# A two-helix minibinder against a YkgJ family protein

The target was a YkgJ family cysteine cluster protein from Desulfurococcaceae.

Target sequence: MMRLAYKLSFVNFGDICSSCLQNCCKRFYSILLPDEEEEFNNVSFPIKTERGVIKCIGAYNGKQCPFLDENGRCTIYENRPLDCRLWPVMIYIDFKTRERIIYLDLECPAVRSGKIPVSIVKRIVEALKNLELSDEWLEKYTLAPWPNNLVEIGRFKK

Starting binder sequence: SLLEELRDLIETIEFSPSLLIRAIRMREALRRARGISEKERRQREKNIKTFFEIIAIWFRQLAQDFEDFIEKVKRQ

Predicted complex (target, then binder):
């Protein structure tokens, strides 16, 4: 049985992120898919949204992600949740049109410096168009706190 | 194969102009936007400027990728 996250196994930014002064595993948390929740139950925490509770892992309450080692690398890299593989890309749902909207995070230093090639961003966008993400999960994902530093890079309807 | 690499490069080249079109449309939409705070407007202007800068970097990298591909073909 294959988790949806493994469809993005081609995403590998470990060397870029381990040398990044703004390591996201020190700053952000990721939202778990339903098929990921059991595996991470002992380290996850709830975040309330208007559409329900989401389970998350990562940096929270002033503490870094529990899987971040002293060298800036993820100890579970090959088993990362989907959301950890997407960054600096995100996918939300428009509640009115039901379209999926794909965003790029402009505050990512690797994006700003060109260390993340556009070809990988394109591959992530195409993979997201083919994933079977439920509307219910995307509604909760969309309602989690958003940074104001995102730009739309794709839009499609399922 | 070389043809598969070329096809992927072409698809990547086609993806990149769509980003520029989006950036231009975002700027036009911001110019027409009403009811947003000065702080929000300045943040969105900064985002759009940054987006243009990233797109420019990516276009330069694609040009280099194309040159690298040609050199690879020449060496066979």
């Amino acid at each position: 049985m294959m988790r949806l996250a493994y469809k993005l196994s081609f995403v590998n930014f470990g060397d870029i992120c381990s040398s990044c002064l703004q390591n996201c595993c020190k700053r952000f948390y990721s939202i778990l898919l339903p098929d990921e929740e059991e595996e991470f139950n002992n380290v996850s925490f709830p975040i309330k949204t208007e559409r329900g509770v989401i389970k998350c892992i990562g940096a929270y309450n002033g503490k870094q992600c529990p899987f971040l080692d002293e060298n800036g690398r993820c100890t579970i890299y090959e088993n990362r949740p989907l959301d950890c593989r997407l960054w600096p890309v995100m996918i939300y749902i428009d509640f009115k049109t039901r379209e999926r909207i794909i965003y790029l995070d402009l505050e990512c230093p690797a994006v700003r410096s060109g260390k993340i090639p556009v070809s990988i961003v394109k591959r992530i966008v195409e993979a997201l168009k083919n994933l079977e993400l439920s509307d219910e999960w995307l509604e909760k994902y969309t309602l989690a706190p958003w940074p104001n530093n995102l730009v739309e890079i794709g839009r499609f309807k399922k | 194969s070389l043809l598969e690499e070329l096809r992927d490069l072409i698809e990547t080249i086609e993806f990149s102009p769509s980003l520029l079109i989006r950036a231009i449309r975002m700027r036009e939409a911001l110019r027409r936007a009403r009811g947003i705070s000065e702080k929000e407007r300045r943040q969105r202007e900064k985002n759009i400027k940054t987006f243009f800068e990233i797109i420019a970097i990516w276009f330069r990298q694609l040009a280099q990728d194309f040159e690298d591909f040609i050199e690879k073909v020449k060496r066979q």

All structures and binding changes here were predicted by a computational model, and none was measured.

## Along the binder's first helix

Valine in place of Glu11 and leucine in place of Arg22, both on the binder's first helix: a worse binder, by prediction. These positions lost their salt bridges to the target's Lys122 and Glu152, respectively, keeping only some nonpolar contact. Either loss might have mattered, and the starting design remained the template.

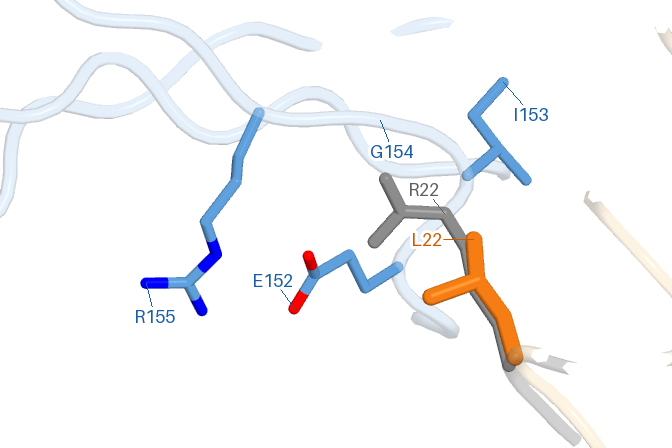
Leucine (orange) in place of binder Arg22 (gray), with target residues Glu152 to Arg155 in blue. Only one of the repeated predictions is pictured each time, with dashes for its possible hydrogen bonds; a bond that most other predictions lack is treated as absent in the text.

With lysine in place of both Thr12 and Leu19, glutamine in place of Met26 and methionine in place of Gln43, the model predicted looser binding. Lys12 kept the target's Ser119 but lost its Val118 and Lys122. New hydrogen bonds from Lys19 and Gln26 to the target's backbone evidently did not offset the combined cost, and the candidate was dropped.

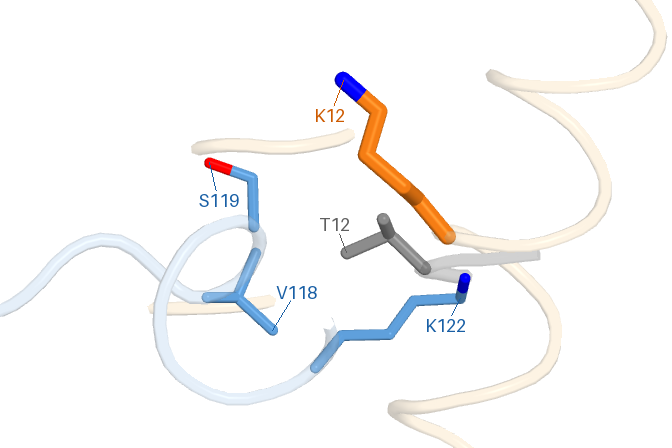
Lysine in place of binder Thr12, beside target Val118, Ser119 and Lys122.

The predicted effect of isoleucine in place of Asp8 and valine in place of Leu19 was essentially null. Asp8 had only grazed the target's Lys122, and the smaller valine still reached the target's Ile153, so little appeared to be lost. The template stayed the same.

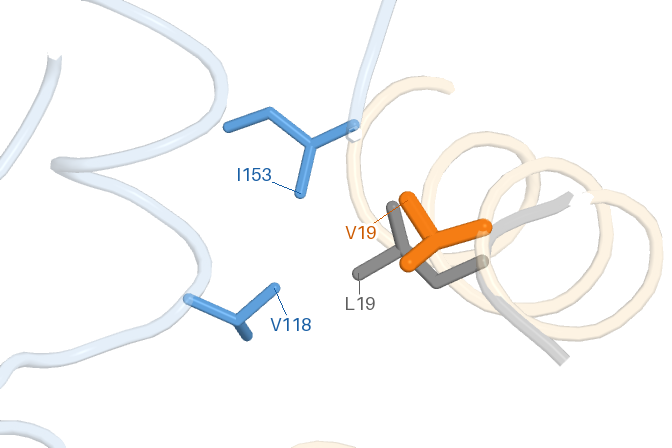
Valine in place of binder Leu19, near target Val118 and Ile153.

## The hydrophobic face and its borders

Aspartate in place of Glu11, lysine in place of Phe15, tyrosine in place of Arg22 and alanine in place of Thr50: a far worse predicted binder, which was discarded. No reliable bound structure emerged. Phe15 had covered the target's Val118 and Val121, where a charged lysine would plausibly fit poorly, but the blame could not be assigned to one mutation.

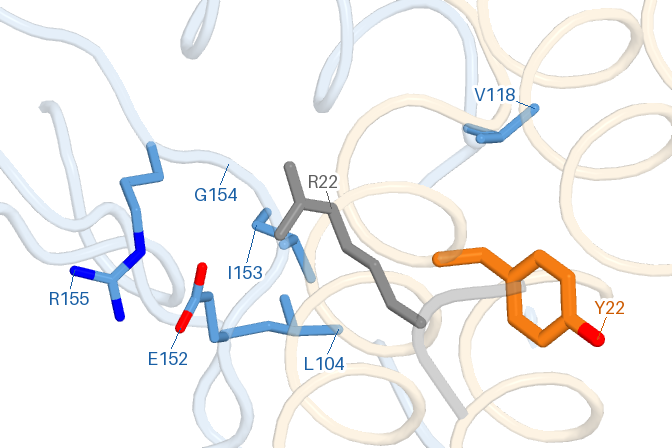
Tyrosine in place of binder Arg22, overlaid on the template's pose near target Glu152, Ile153 and Arg155.

Introducing leucine in place of Phe15, methionine in place of Phe51, phenylalanine in place of Ile54 and leucine in place of Ile57 gave much looser predicted binding. The model could not place this candidate with confidence, and it was set aside. In the template, Phe51 on the second helix lay against the target's Val151 and Ile153. Every replacement was hydrophobic, suggesting that shape mattered as well as greasiness.

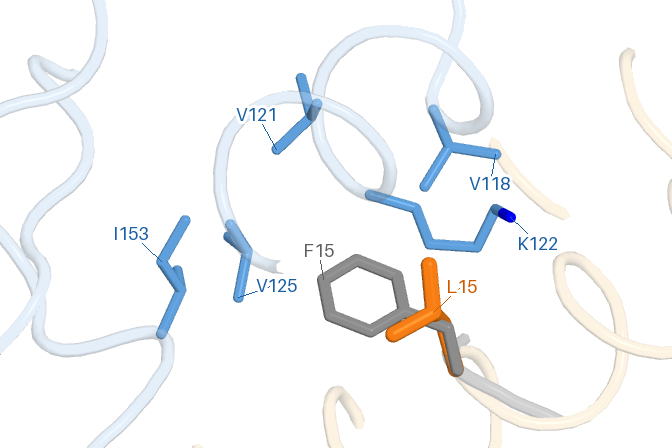
Leucine in place of binder Phe15, overlaid on the template's pose near target Val118, Val121 and Lys122.

## Around the target's Glu152 and Lys122

For glutamine in place of Met26 and arginine in place of Glu38, the computed effect was favorable. Methionine had rested on the target's Val151, whereas glutamine lay against the neighboring Glu152 and hydrogen-bonded to its backbone. An amide suits the exposed edge of a strand, although Arg38, with no lasting target contact, might also have contributed. This candidate became the template.

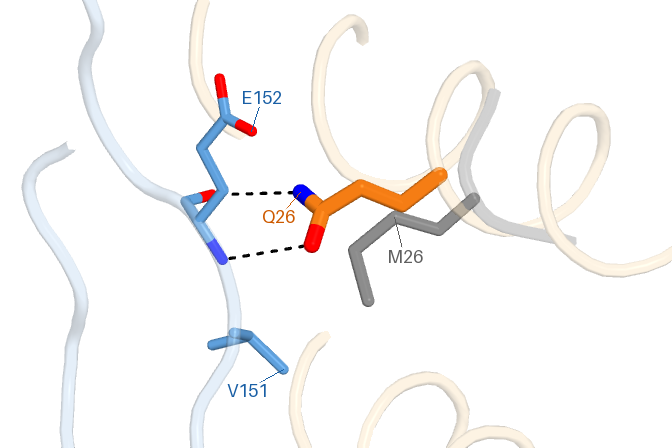
Glutamine in place of binder Met26, beside target Val151 and Glu152.

Isoleucine in place of Thr12 and methionine in place of Gln26: a worse binder in the model. Methionine returned to the target's Val151 and gave up the backbone hydrogen bond, while Ile12 retained only the target's Ser119. The result was consistent with a useful Gln26, without isolating it, and the template was kept.

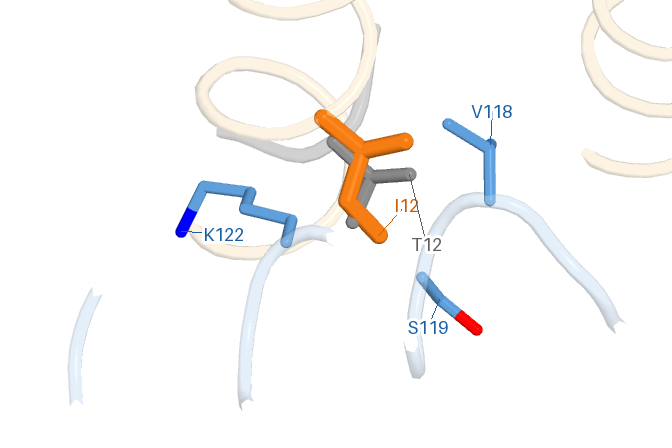
Isoleucine in place of binder Thr12, near target Val118, Ser119 and Lys122.

With glutamate in place of Gln26 and alanine in place of Phe51, predicted binding became much looser. Glutamate, lacking the amide's hydrogen-bond donor, no longer engaged the target's Glu152. Alanine still touched the target's Val151 but fell short of its Ile153, probably leaving a hydrophobic gap. Neither mutation was retained.

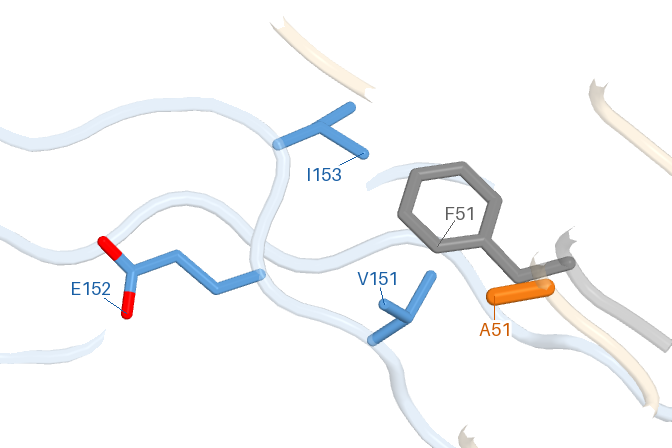
Alanine in place of binder Phe51, facing target Val151, Glu152 and Ile153.

Tryptophan in place of Glu11, together with tyrosine in place of Ile57, had almost no computed effect. Trp11 traded the salt bridge for a backbone hydrogen bond with the target's Lys122 and packing against that residue, Arg123 and Glu126. Tyr57 settled on the target's Gly114, but the binder's Gln61 lost its hydrogen bond there. Gains and losses seemed to cancel, and the template stood.

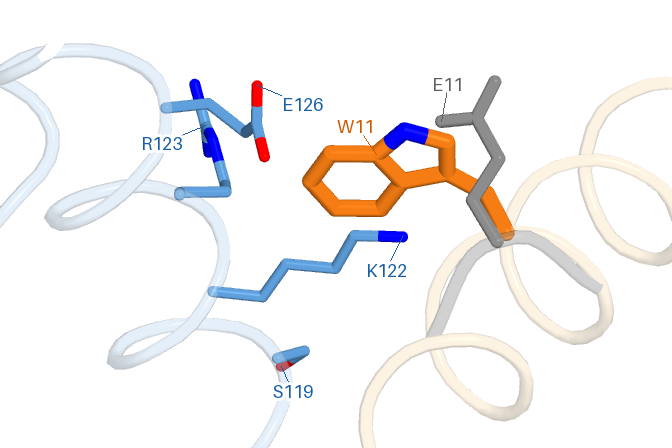
Tryptophan in place of binder Glu11, beside target Lys122, Arg123 and Glu126.

Lysine in place of both Gln26 and Glu40: a far worse predicted binder, not taken further. No dependable pose was found, so contacts could not explain the result. Glu40 had made no lasting contact with the target, which cast more suspicion on the loss of Gln26.

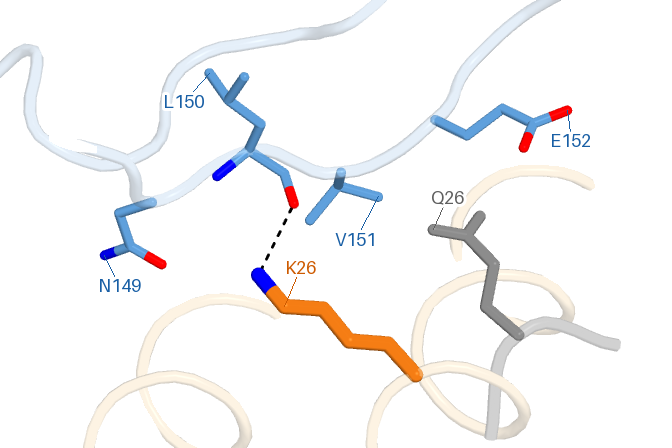
Lysine in place of binder Gln26, near target Asn149 to Glu152.

When aspartate was introduced in place of Thr12 and arginine in place of Glu40, predicted binding held steady. Asp12 lost the target's Val118 but formed a salt bridge with its Lys122, possibly an even exchange. Arg40 stayed clear of the target, and its tolerated positive charge further implicated position 26 in the previous candidate. The template was unchanged.

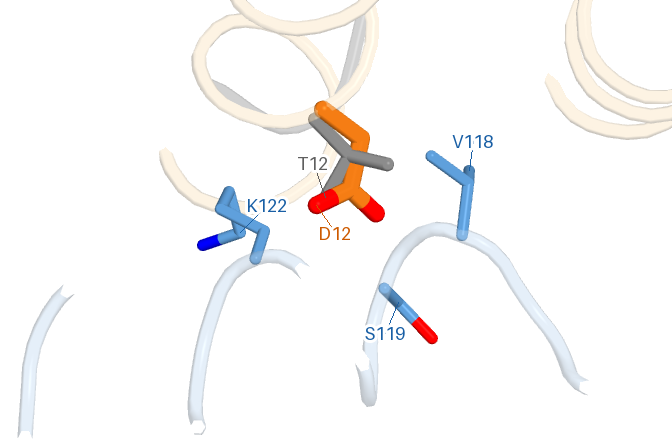
Aspartate in place of binder Thr12, beside target Val118, Ser119 and Lys122.

## Where both helices meet the target

The modelled effect of tryptophan in place of both Thr12 and Ile54 was strongly unfavorable. Ile54 had sat on the target's Val111 and Arg112, whereas Trp54 spread onto its Leu104, Leu106 and Val151. The binder shifted, and its Phe15 lost the target's Val118 and Val121. The added bulk apparently displaced existing packing, and the candidate was rejected.

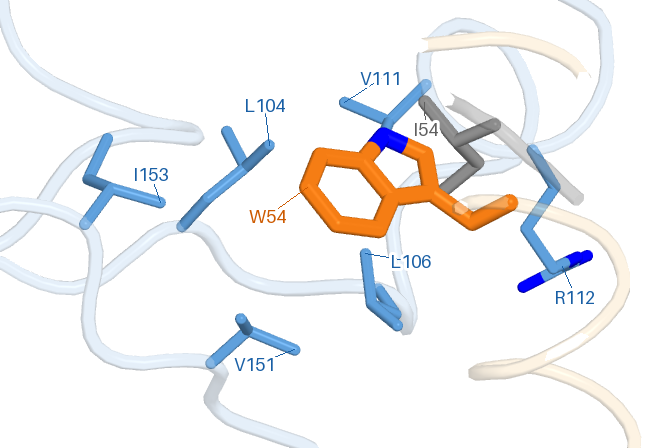
Tryptophan in place of binder Ile54, among target Leu104, Leu106, Val111, Arg112 and Val151.

Asparagine in place of Ser16 and lysine in place of Glu67: a better predicted binder. Position 16 only brushed the target's Val118 before and after, and position 67 lay away from the interface. The contacts did not explain the gain, but both mutations entered the template.

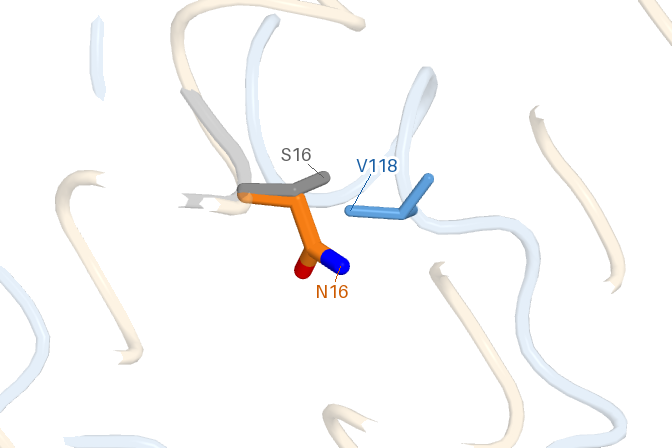
Asparagine in place of binder Ser16, near target Val118.

With tyrosine in place of Arg22 and tryptophan in place of Phe51, the model gave much looser binding. Tyr22 lay along the target's Glu152 to Gly154 without a salt bridge, and Trp51 additionally reached its Leu104. Farther away, the binder's Asp8 and Thr12 lost contact with the target's Lys122. The larger rings may have disturbed the seating of the first helix, and neither was kept.

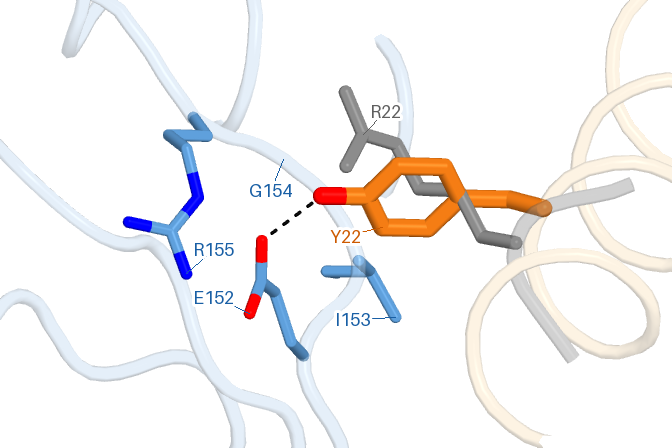
Tyrosine in place of binder Arg22, beside target Glu152 to Arg155.

For threonine in place of Pro17, valine in place of Ile54, tyrosine in place of Phe66 and alanine in place of Val73, the predicted effect was favorable. Only Val54 touched the target, preserving the contacts with Val111 and Arg112. The binder's Arg22 gained a hydrogen bond to the backbone of target Ile153, and its Asn16 and Thr50 gained packing, although Glu11 lost its salt bridge. A smaller residue at 54 or a proline-free first helix might have improved the fit. All four mutations passed into the template.

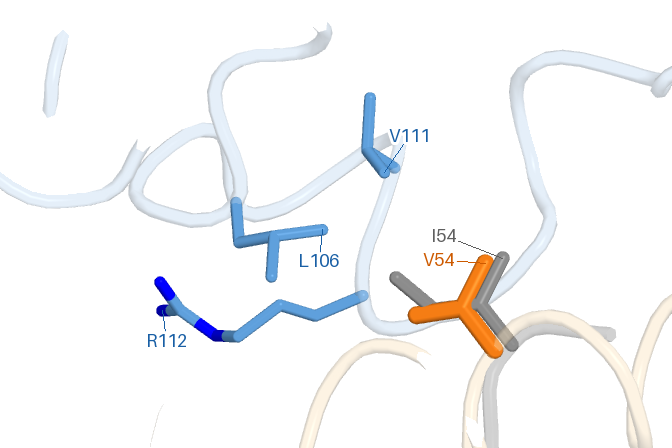
Valine in place of binder Ile54, near target Leu106, Val111 and Arg112.

## The second helix and the target's loops

Glutamate in place of Arg22 and methionine in place of Asn47: no appreciable change in predicted binding. Glu22 put a like charge near the target's Glu152, while Met47 kept the target's Asn149 and added its Leu150. Either that packing compensated, or the Arg22 salt bridge mattered less than earlier candidates had suggested. The template was retained.

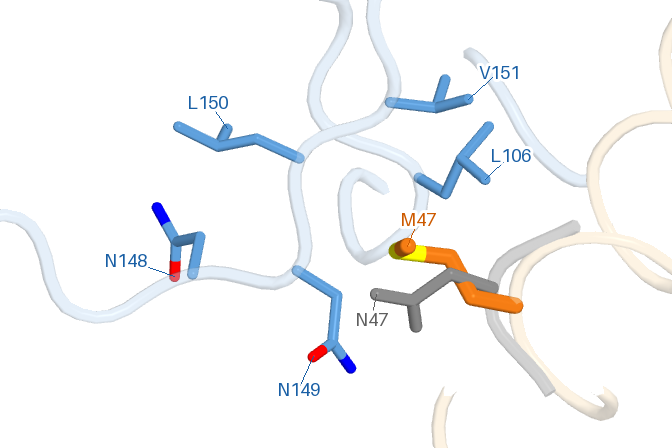
Methionine in place of binder Asn47, near target Leu106, Asn149 and Leu150.

Introducing isoleucine in place of Phe15, phenylalanine in place of Leu19, aspartate in place of Asn47 and alanine in place of Leu62 loosened predicted binding. Ile15 lost the target's Val118, Val121 and Val125, and Ala62 no longer reached Val118. Phe19 covered part of the vacated patch and Asp47 hydrogen-bonded to the target's Asn149, but this apparently fell short, and the candidate was dropped.

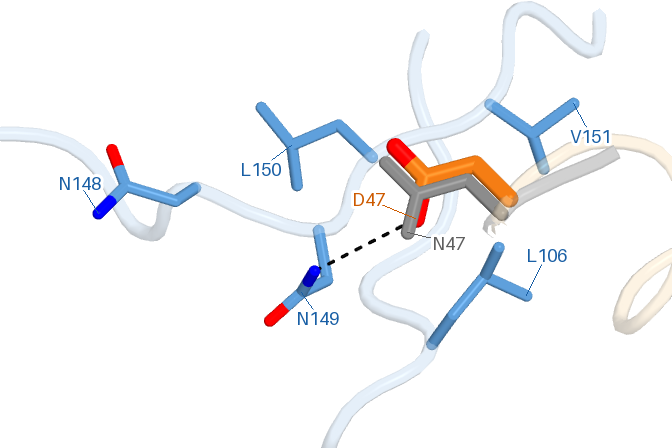
Aspartate in place of binder Asn47, near target Leu106, Asn148 and Asn149.

The computed effect of threonine in place of Gln43 and valine in place of Trp58 was strongly unfavorable. Tryptophan had packed against the target's Leu104, Val118 and Val121 while hydrogen-bonding to the backbone of its Ile116; valine kept only Val118. Thr43 also lost a hydrogen bond to the target's Asn149, but the missing indole seemed the likelier cause. The template stayed as it was.

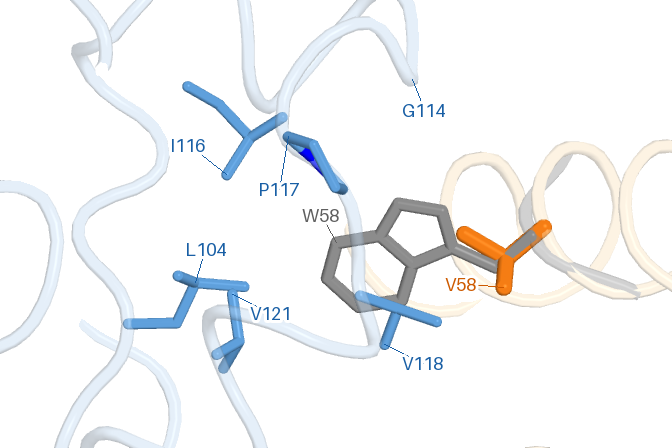
Valine in place of binder Trp58, facing target Leu104, Ile116, Val118 and Val121.

## The interface as a whole

The best design carried Asn16, Thr17, Gln26, Arg38, Val54, Tyr66, Lys67 and Ala73. It was predicted to bind far better than the starting design, with a confidently modelled interface.

Final binder sequence: SLLEELRDLIETIEFNTSLLIRAIRQREALRRARGISRKERRQREKNIKTFFEVIAIWFRQLAQDYKDFIEKAKRQ

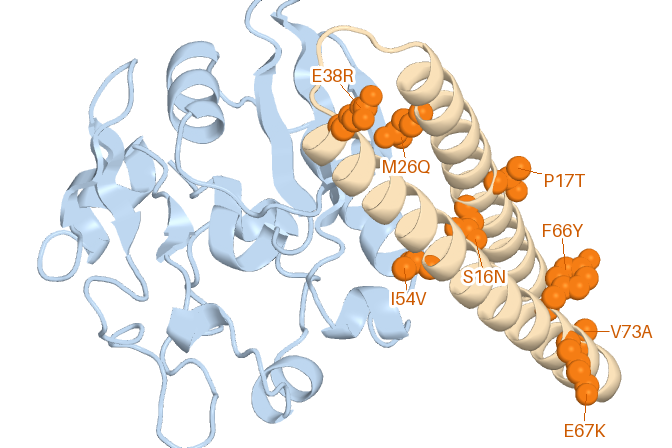
The final complex, with the target in pale blue, the binder in pale orange and the mutated side chains as orange spheres.

The predictions favored an aromatic core on the binder: Phe15 and Trp58 over the target's Val118 and Val121, and Phe51 on its Val151 and Ile153. Compact aliphatic residues completed this face, with leucine or valine at 19, valine or isoleucine at 54 and leucine at 62.

At the rim, they favored side chains that could hydrogen-bond to the target's backbone, particularly Gln26 at the target's Glu152. The binder's Arg22 and Gln61 made similar bonds, although neither proved indispensable. Position 12 accepted a small polar or acidic residue, and salt bridges to the target's Lys122 appeared optional.

The changes to avoid, each seen only in combination with others, were shrinking the core aromatics, crowding positions 51 or 54 with larger rings, placing tyrosine at 22 and putting a charge at 15 or 26.